Mutating a nanobody against a DUF1801 domain-containing protein

Our target is a DUF1801 domain-containing protein from Flavobacteriales: MHILHELILKIMPDAQLWFLDGKNNEGKIISNPNIGYGLLNLHYTGGKTKAFYQIGMSANTGGISLYIMGIKDKAYLAQTFARQLGKANVSGYCIHFKSLKDLNMTVLEEIIRFGSGPK

Our starting binder is a nanobody, numbered sequentially along its chain: QVKLEESGGGLVQAGGSLRLSCAASERSLAKKPMAWFRQAPGAEREFVAVIQWYDGNTYYADSVKGRFTISRDNAKVTVYLQMNNLKREDTAVYFCAVAKYDFFNDDEDDYEYWGQGTQVTVSS

Backbone model:
């Protein structure tokens, strides 16, 4: 977590930080805590919008999840990066891995740069 | 192609029990949160329960807490909903769903794959 946090801040030094405790408006825990970086607007059906982070991360018992928000083509992340990234599970908006040592760090940096920009 | 198939719905008398199942077609979904939502006639779809994969935590809507139990079989990529002490207000189409992300999972807008639904009808 610490090494990944510093890498994201190196790429996104002026990013807004989010510290989400995983609770809903009623105070119930509905997800793991997560740290977010940057700001974008998510657009939903019916014209609903939500301000949220561009990149997020969370720790869990299986490892670390890295979220790349705002992707228009949910096949893009896997098609573009999965074969080069190393030992990770790459899906539409999420990269899950056990250890940074399992990853190609150059490819991980490319993913973070992709997530920090327009998509 | 991702496919979610619910089963186990039906007609049951109030106070009875049903067990719903939902099988996912892709093993890649085994590590995603899975949830149940329901929609009564003329109502909006509402959250029922979710189970997190990595730490096994479960969350329930207040209306079903203590009566319903969500569980999963990670080897089969299957989620279950055990529904006990059913009430007339539990009558609905029940949908299985897989989350986009593993946070804030009681909002249906954060779910990307959905089953066709299975009818549960509770008669008095």
């Amino acid at each position: 977590m610490h090494i990944l946090h510093e890498l994201i801040l190196k790429i996104m030094p002026d990013a807004q930080l989010w510290f989400l405790d995983g609770k809903n408006n009623e105070g119930k825990i509905i997800s793991n805590p997560n740290i977010g970086y940057g700001l974008l607007n998510l657009h939903y059906t019916g014209g609903k919008t939500k301000a949220f982070y561009q990149i997020g991360m969370s720790a869990n018992t299986g490892g670390i999840s890295l979220y790349i928000m705002g992707i228009k083509d949910k096949a893009y992340l896997a098609q573009t990066f999965a074969r080069q990234l190393g030992k990770a599970n790459v899906s539409g908006y999420c990269i899950h891995f056990k250890s940074l040592k399992d990853l190609n760090m150059t490819v991980l940096e490319e993913i973070i740069r992709f997530g920090s920009g327009p998509k | 192609q991702v496919k979610l198939e619910e089963s186990g719905g039906g007609l049951v008398q109030a106070g009875g029990s049903l067990r719903l199942s939902c099988a996912a077609s892709e093993r890649s979904l085994a590590k995603k949160p899975m949830a149940w939502f329901r929609q009564a006639p003329g109502a909006e779809r509402e959250f029922v329960a979710v189970i997190q994969w990595y730490d096994g935590n479960t969350y329930y809507a207040d209306s079903v807490k203590g009566r319903f139990t969500i569980s999963r079989d990670n080897a089969k990529v299957t989620v279950y909903l055990q529904m006990n002490n059913l009430k007339r207000e539990d009558t609905a189409v029940y949908f299985c769903a897989v989350a986009k992300y593993d946070f804030f999972n009681d909002d249906e807008d954060d779910y990307e794959y959905w089953g066709q639904g299975t009818q549960v009808t509770v008669s008095s």

Every structure and outcome I describe is a computational prediction, and none comes from an assay.

We begin with K32E/F104I. The binder's K32, in CDR1, hydrogen-bonds to target S91, while F104, in CDR3, rests against target I30 and F52. Here's my read on the prediction: probably a gain in affinity, making this the best design so far. The binder shifts, E32 forms a salt bridge with target K74, and I104 only grazes I30. The binder's W53 also settles against target N89 and S91. Placing an acid near a lysine plausibly helps, though I can't divide the credit between the mutations.

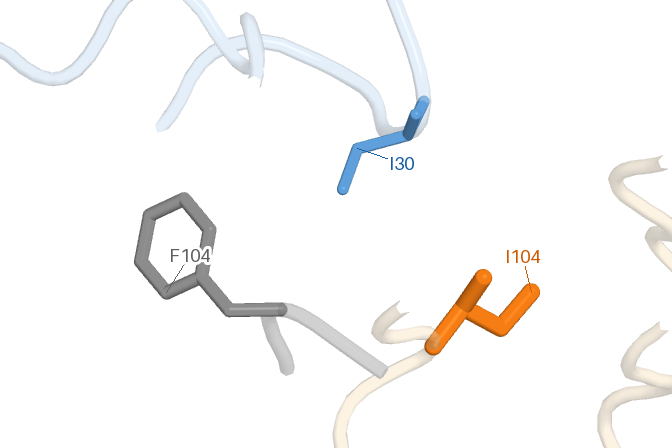
F104I beside target I30, with the old binder laid onto the new pose, the old side chain gray, the new one orange and the target blue. Throughout, dashed lines are the polar contacts of just the one model drawn; the text counts only contacts that most of the models share.

On that background we try D110E, in CDR3, where the aspartate touches and hydrogen-bonds to target Y44. This mutant is predicted to bind far more avidly than the best design so far, and we keep it. E110 retains the Y44 contacts and adds a salt bridge to target K50. The charge is unchanged, so the likely explanation is reach: an extra methylene lets the carboxylate meet the lysine.

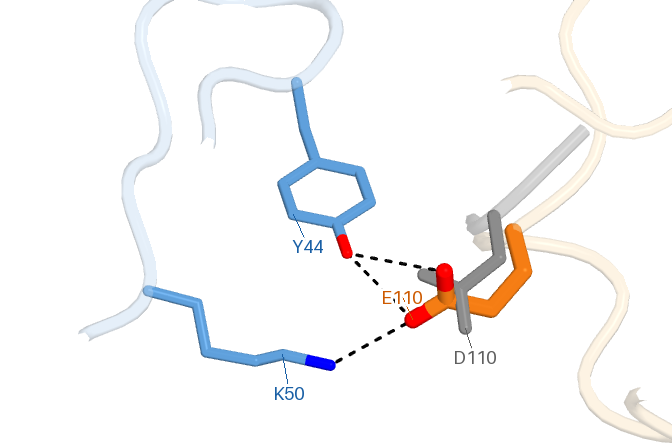
D110E with target Y44 and K50.

Now take Y101F/I104F, both in CDR3. The binder's Y101 lies against target L42, Y44, M69 and Y93 and hydrogen-bonds to the backbone of H43, while I104 brushes target I30. The modelled complex is likely much looser than with the best design so far, so we drop both mutations. F101 loses H43 and Y44, and F104 reaches target K50 and F52. The missing hydroxyl may matter, or the restored ring at 104 may disturb the area around K50.

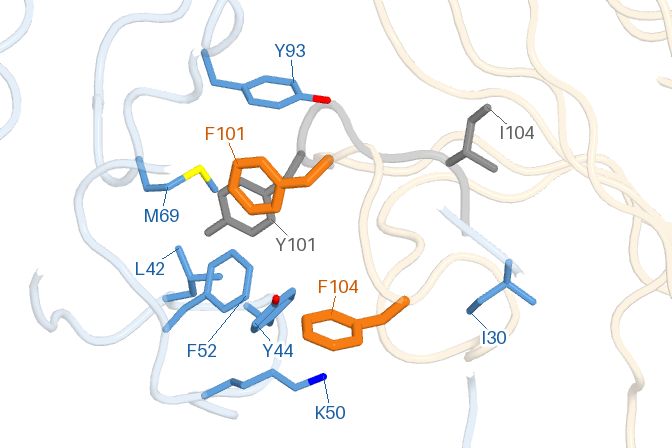
Y101F/I104F among target I30, L42, Y44, K50, F52, M69 and Y93.

K100R/Y101F pairs the same tyrosine mutation with a change next door, where the binder's K100 leans on target Y44 and bonds through its backbone to target K74. With these mutations, the complex is expected to form about as readily, and our design stays as it is. R100 keeps those contacts and adds a hydrogen bond to target T45. F101 loses H43 but this time holds Y44. So the hydroxyl looks dispensable unless arginine compensates for it, which casts some suspicion on F104 in the previous mutant.

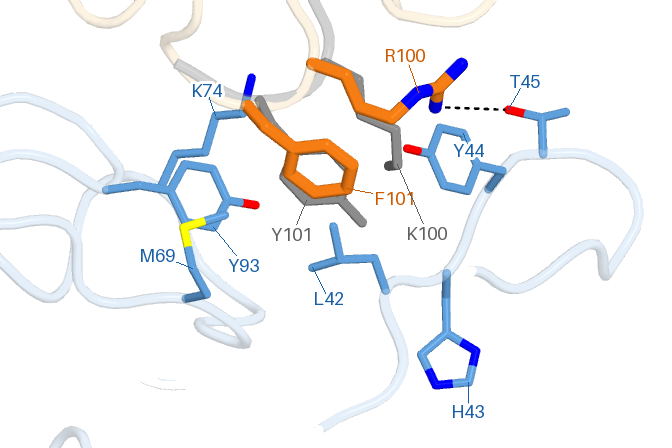
K100R/Y101F with target L42, H43, Y44, T45, M69, K74 and Y93.

Y101W/D106Y enlarges the ring in that same patch and replaces a CDR3 aspartate that hydrogen-bonds to target N24. I read this prediction as a probable loss in affinity, and we keep neither mutation. W101 retains its hydrophobic neighbours but bonds to target Y44 instead of H43, while Y106 leaves N24 for target I30. Extra aromatic surface apparently fails to repay the polar contacts given up.

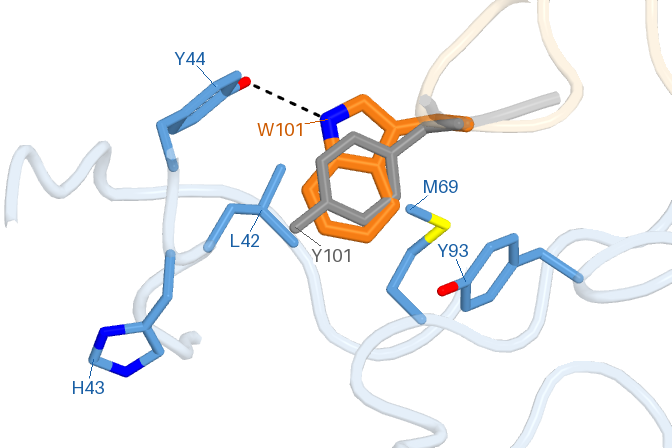
Y101W with target L42, H43, Y44, M69 and Y93.

Next is D102V/D106F. In CDR3, D102 hydrogen-bonds to target S91 and the backbone of G92 and Y93, and D106 holds target N24. The mutant is predicted to bind far less avidly than the best design so far, and is set aside. No reliable bound arrangement emerges, so I have no new contacts to describe. Losing side chains that accept hydrogen bonds is one possible cause.

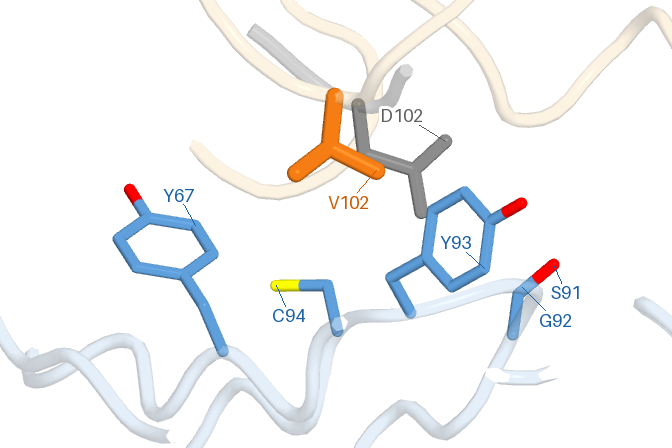
D102V with target Y67, S91, G92, Y93 and C94.

D102G/D109E removes that same aspartate from target S91, G92 and Y93, and lengthens another in CDR3 that only skims target Y44 and K48. The computed complex is likely tighter, and this becomes the best design so far. G102 just brushes target Y67, E109 rests on Y44, and the binder's E32 picks up the G92 backbone. Glycine may let the loop settle without the cost of burying a charge, or the longer glutamate may fit better; this pair can't tell us which.

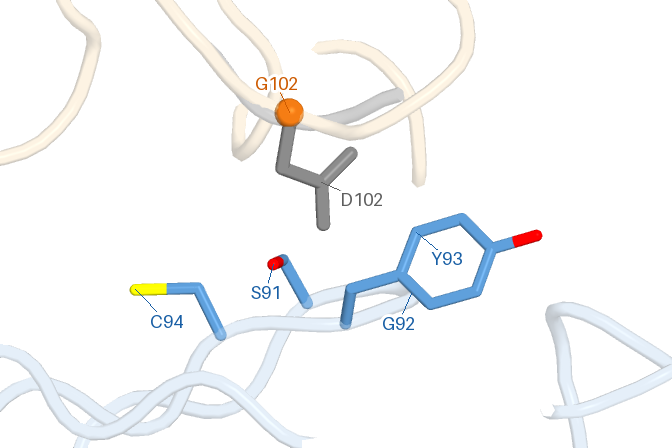
D102G with target S91, G92, Y93 and C94.

What about E32P, which replaces the CDR1 glutamate now bonded to target G92? If the binder takes this mutation, the complex is expected to form much less readily, so glutamate stays. P32 makes no lasting contact, the binder's K31 leaves target S91, and its W53 leaves N89 and S91. Proline cannot supply the side-chain hydrogen bond, and its rigid backbone probably displaces nearby residues.

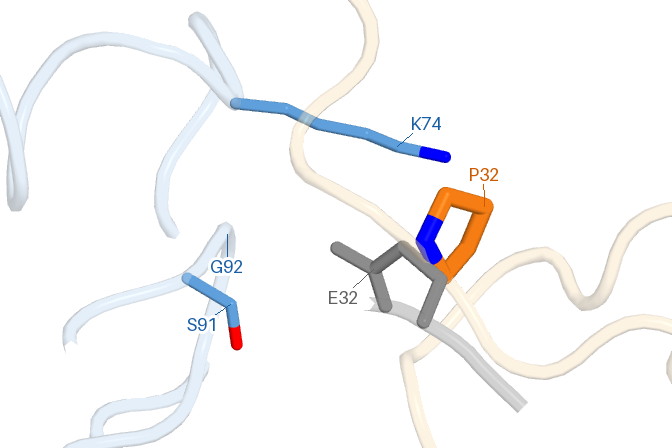
E32P with target K74, S91 and G92.

We turn to W53N/K100W. The binder's W53, in CDR2, covers target N89, S91, C94 and H96, while K100 contacts target Y44 and K74. My read on the computed result is probably a large loss in affinity, so neither mutation is kept. The binder repositions, N53 scarcely reaches target Y93, and W100 lies against K74 without Y44. A small amide seems a poor substitute for tryptophan's broad face, although bulk at 100 could also contribute.

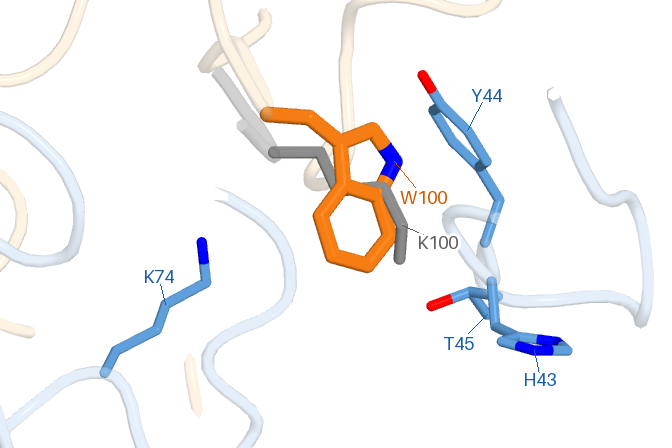
K100W with target H43, Y44, T45 and K74.

Now consider Y54Q/F103V. In CDR2, Y54 sits against target N60, S65, C94 and H96, hydrogen-bonding to S65 and Y67. In CDR3, F103 nestles among target F52, Y53, Y67 and M69. This mutant is predicted to bind far less avidly than the best design so far, and we leave it behind. Q54 keeps C94 and H96 but loses the tyrosine's hydrogen bonds, and V103 reaches only F52 and M69. Both replacements probably leave space that the rings filled.

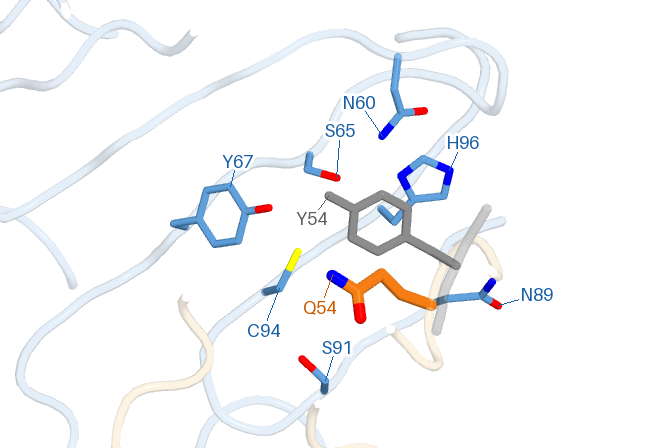
Y54Q with target N60, S65, Y67, N89, S91, C94 and H96.

F103Y/I104W adds a hydroxyl to the ring in that aromatic cluster and enlarges the isoleucine that grazes target I30. The modelled complex is likely much looser than with the best design so far, which we retain. Y103 hydrogen-bonds to target Y44 and K50 but loses target Y53 and Y67, while W104 lies on target I30 and S31. Notice that Y44 and K50 already serve the binder's E110. The hydroxyl may compete there, or tryptophan may crowd the loop.

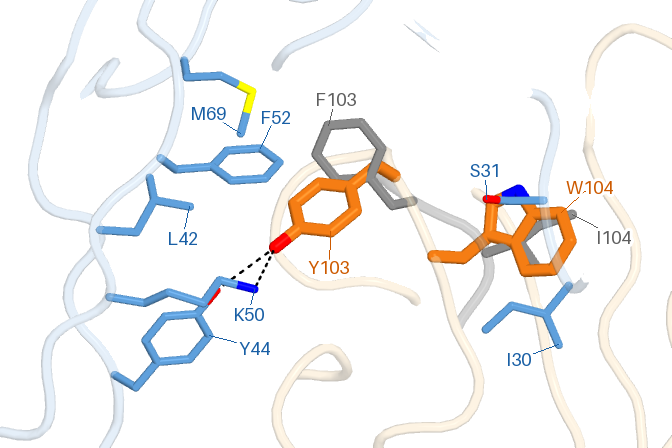
F103Y/I104W with target I30, S31, L42, Y44, K50, F52 and M69.

In Y59N/G102P, we change a CDR2 tyrosine resting on target I30 and the glycine beside target Y67. With this pair, the complex is expected to form much less readily, and neither mutation goes forward. Yet N59 adds a hydrogen bond to the I30 backbone, and P102 contacts target Y67, M69 and Y93. Those local gains don't explain the result. Elsewhere, binder E32 loses target G92 and binder W53 loses target N89 and C94, perhaps because a stiffer CDR3 changes the overall fit.

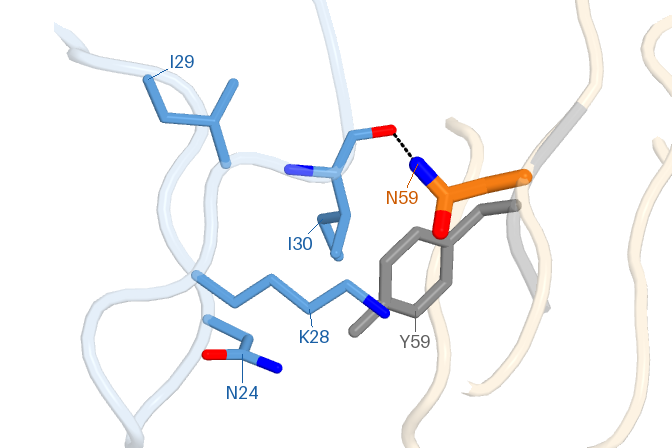
Y59N with target N24, K28, I29 and I30.

D55N neutralizes a CDR2 aspartate in glancing contact with target N60. Here's my read: probably no real difference in predicted affinity, so we stay with aspartate. N55 touches N60 just as lightly, suggesting that this charge contributes little.

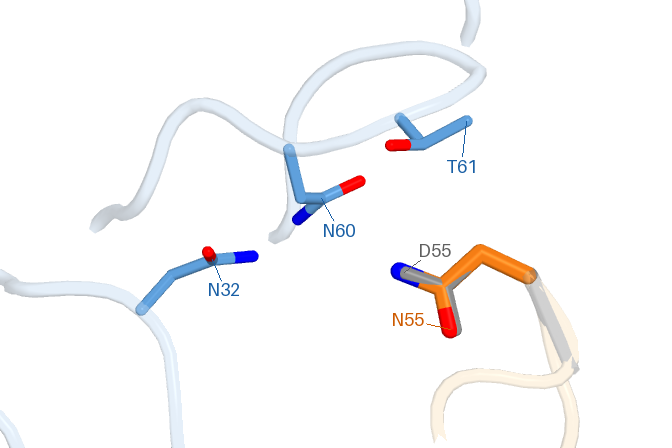
D55N with target N32, N60 and T61.

K100T/E110R changes the binder's lysine that contacts target Y44 and K74, along with its glutamate that holds target Y44 and K50. The mutant is computed to bind far less avidly than the best design so far, and is discarded. There is no trustworthy pose to inspect. I suspect repulsion between arginine and K50, consistent with what D110E showed, but shortening residue 100 may also cost something.

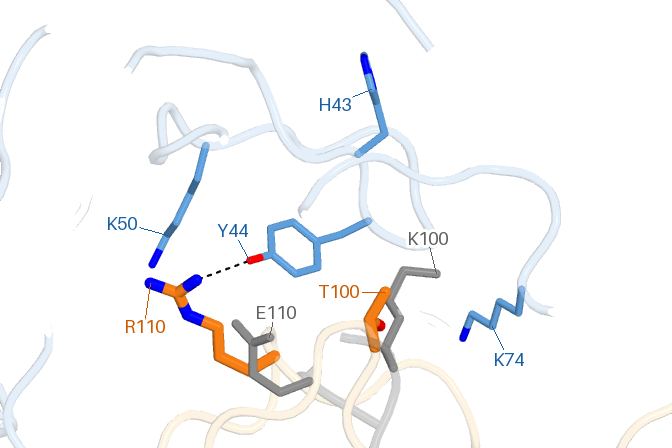
K100T/E110R with target H43, Y44, K50 and K74.

G102F/I104M replaces binder residues that lightly touch target Y67 and I30, respectively. The predicted complex is likely looser than with the best design so far, so we pass on it. F102 contacts target S31, N34, F52, Y53 and Y67, and M104 bonds backbone to backbone with I30. However, the binder shifts and gives up contacts at target N89, S91 and G92. Accommodating the new ring may pull CDR1 and CDR2 from their places.

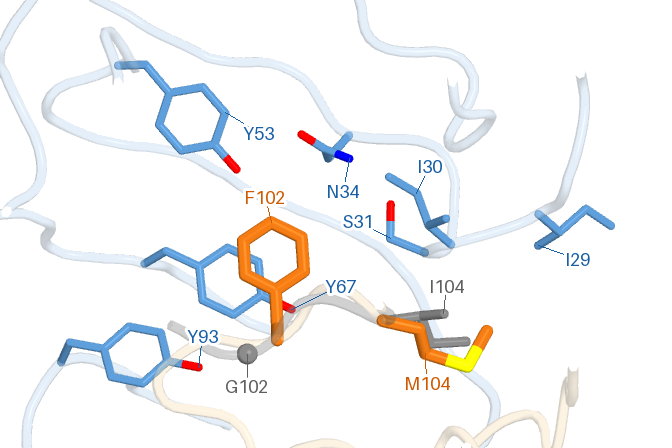
G102F/I104M, with the old binder laid onto the new pose, beside target I29, I30, S31, N34, Y53, Y67 and Y93.

Now take Y101R/E110G. The binder's Y101 occupies the patch of target L42, Y44, M69 and Y93, and E110 links target Y44 and K50. If the binder takes both mutations, the complex is expected to form much less readily, and we keep neither. No dependable structure emerges. Presumably, putting a charge on a largely hydrophobic patch, removing the salt bridge, or both undermine CDR3's hold.

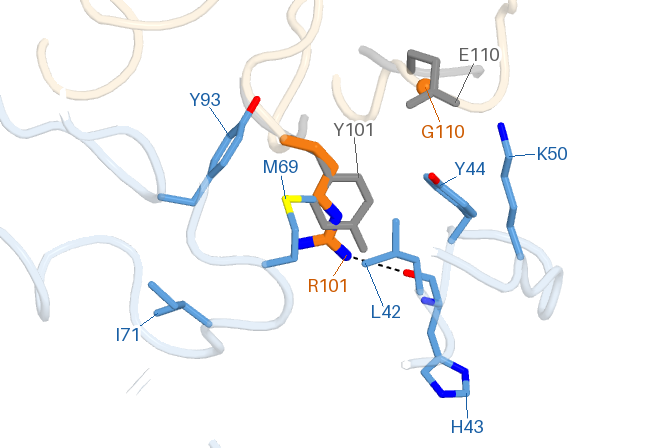
Y101R/E110G with target L42, H43, Y44, K50, M69, I71 and Y93.

The best design overall carries K32E/D102G/F104I/D109E/D110E, has a confidently modelled interface, and is predicted to bind far better than the start: QVKLEESGGGLVQAGGSLRLSCAASERSLAKEPMAWFRQAPGAEREFVAVIQWYDGNTYYADSVKGRFTISRDNAKVTVYLQMNNLKREDTAVYFCAVAKYGFINDDEEEYEYWGQGTQVTVSS

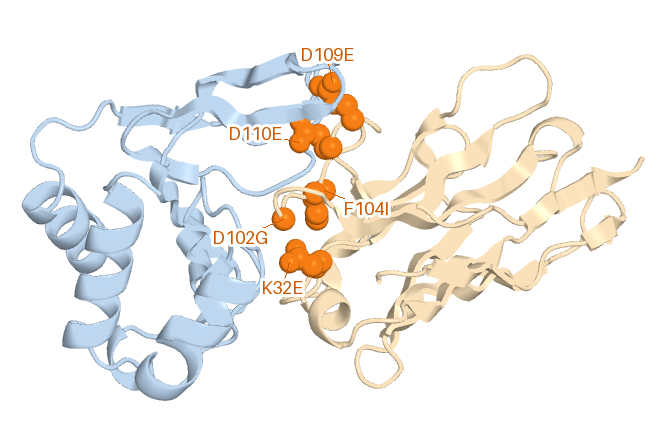
The whole final complex, with the target pale blue, the binder pale orange and side chains that differ from the start as orange spheres.

So what does this target want? The predictions favor acids that can reach its lysines. The clearest case is binder E110, long enough to meet target K50 while holding Y44. Binder D62 and E112 pair with target K28 and K74, though neither is varied here. Glutamate is also favored at binder position 32, where it bonds to the target's G92 backbone.

They also favor aromatic side chains at the core of the interface: binder W53 and Y54 over target C94 and H96, Y101 against target L42, Y44, M69 and Y93, and F103 among target F52, Y53, Y67 and M69. Beside those CDR3 rings, the favored binder has glycine at 102 and isoleucine at 104, although the evidence for these and for the rings comes from paired mutations.

The predictions argue against proline at binder position 32 and, with that same caution about pairs, against shrinking the aromatic anchors, removing the acid at 110, swapping D106 for an aromatic, stiffening 102, or putting rings at 102 and 104. New local contacts can come at the expense of the other loops, so judge each mutation by what happens across the whole interface.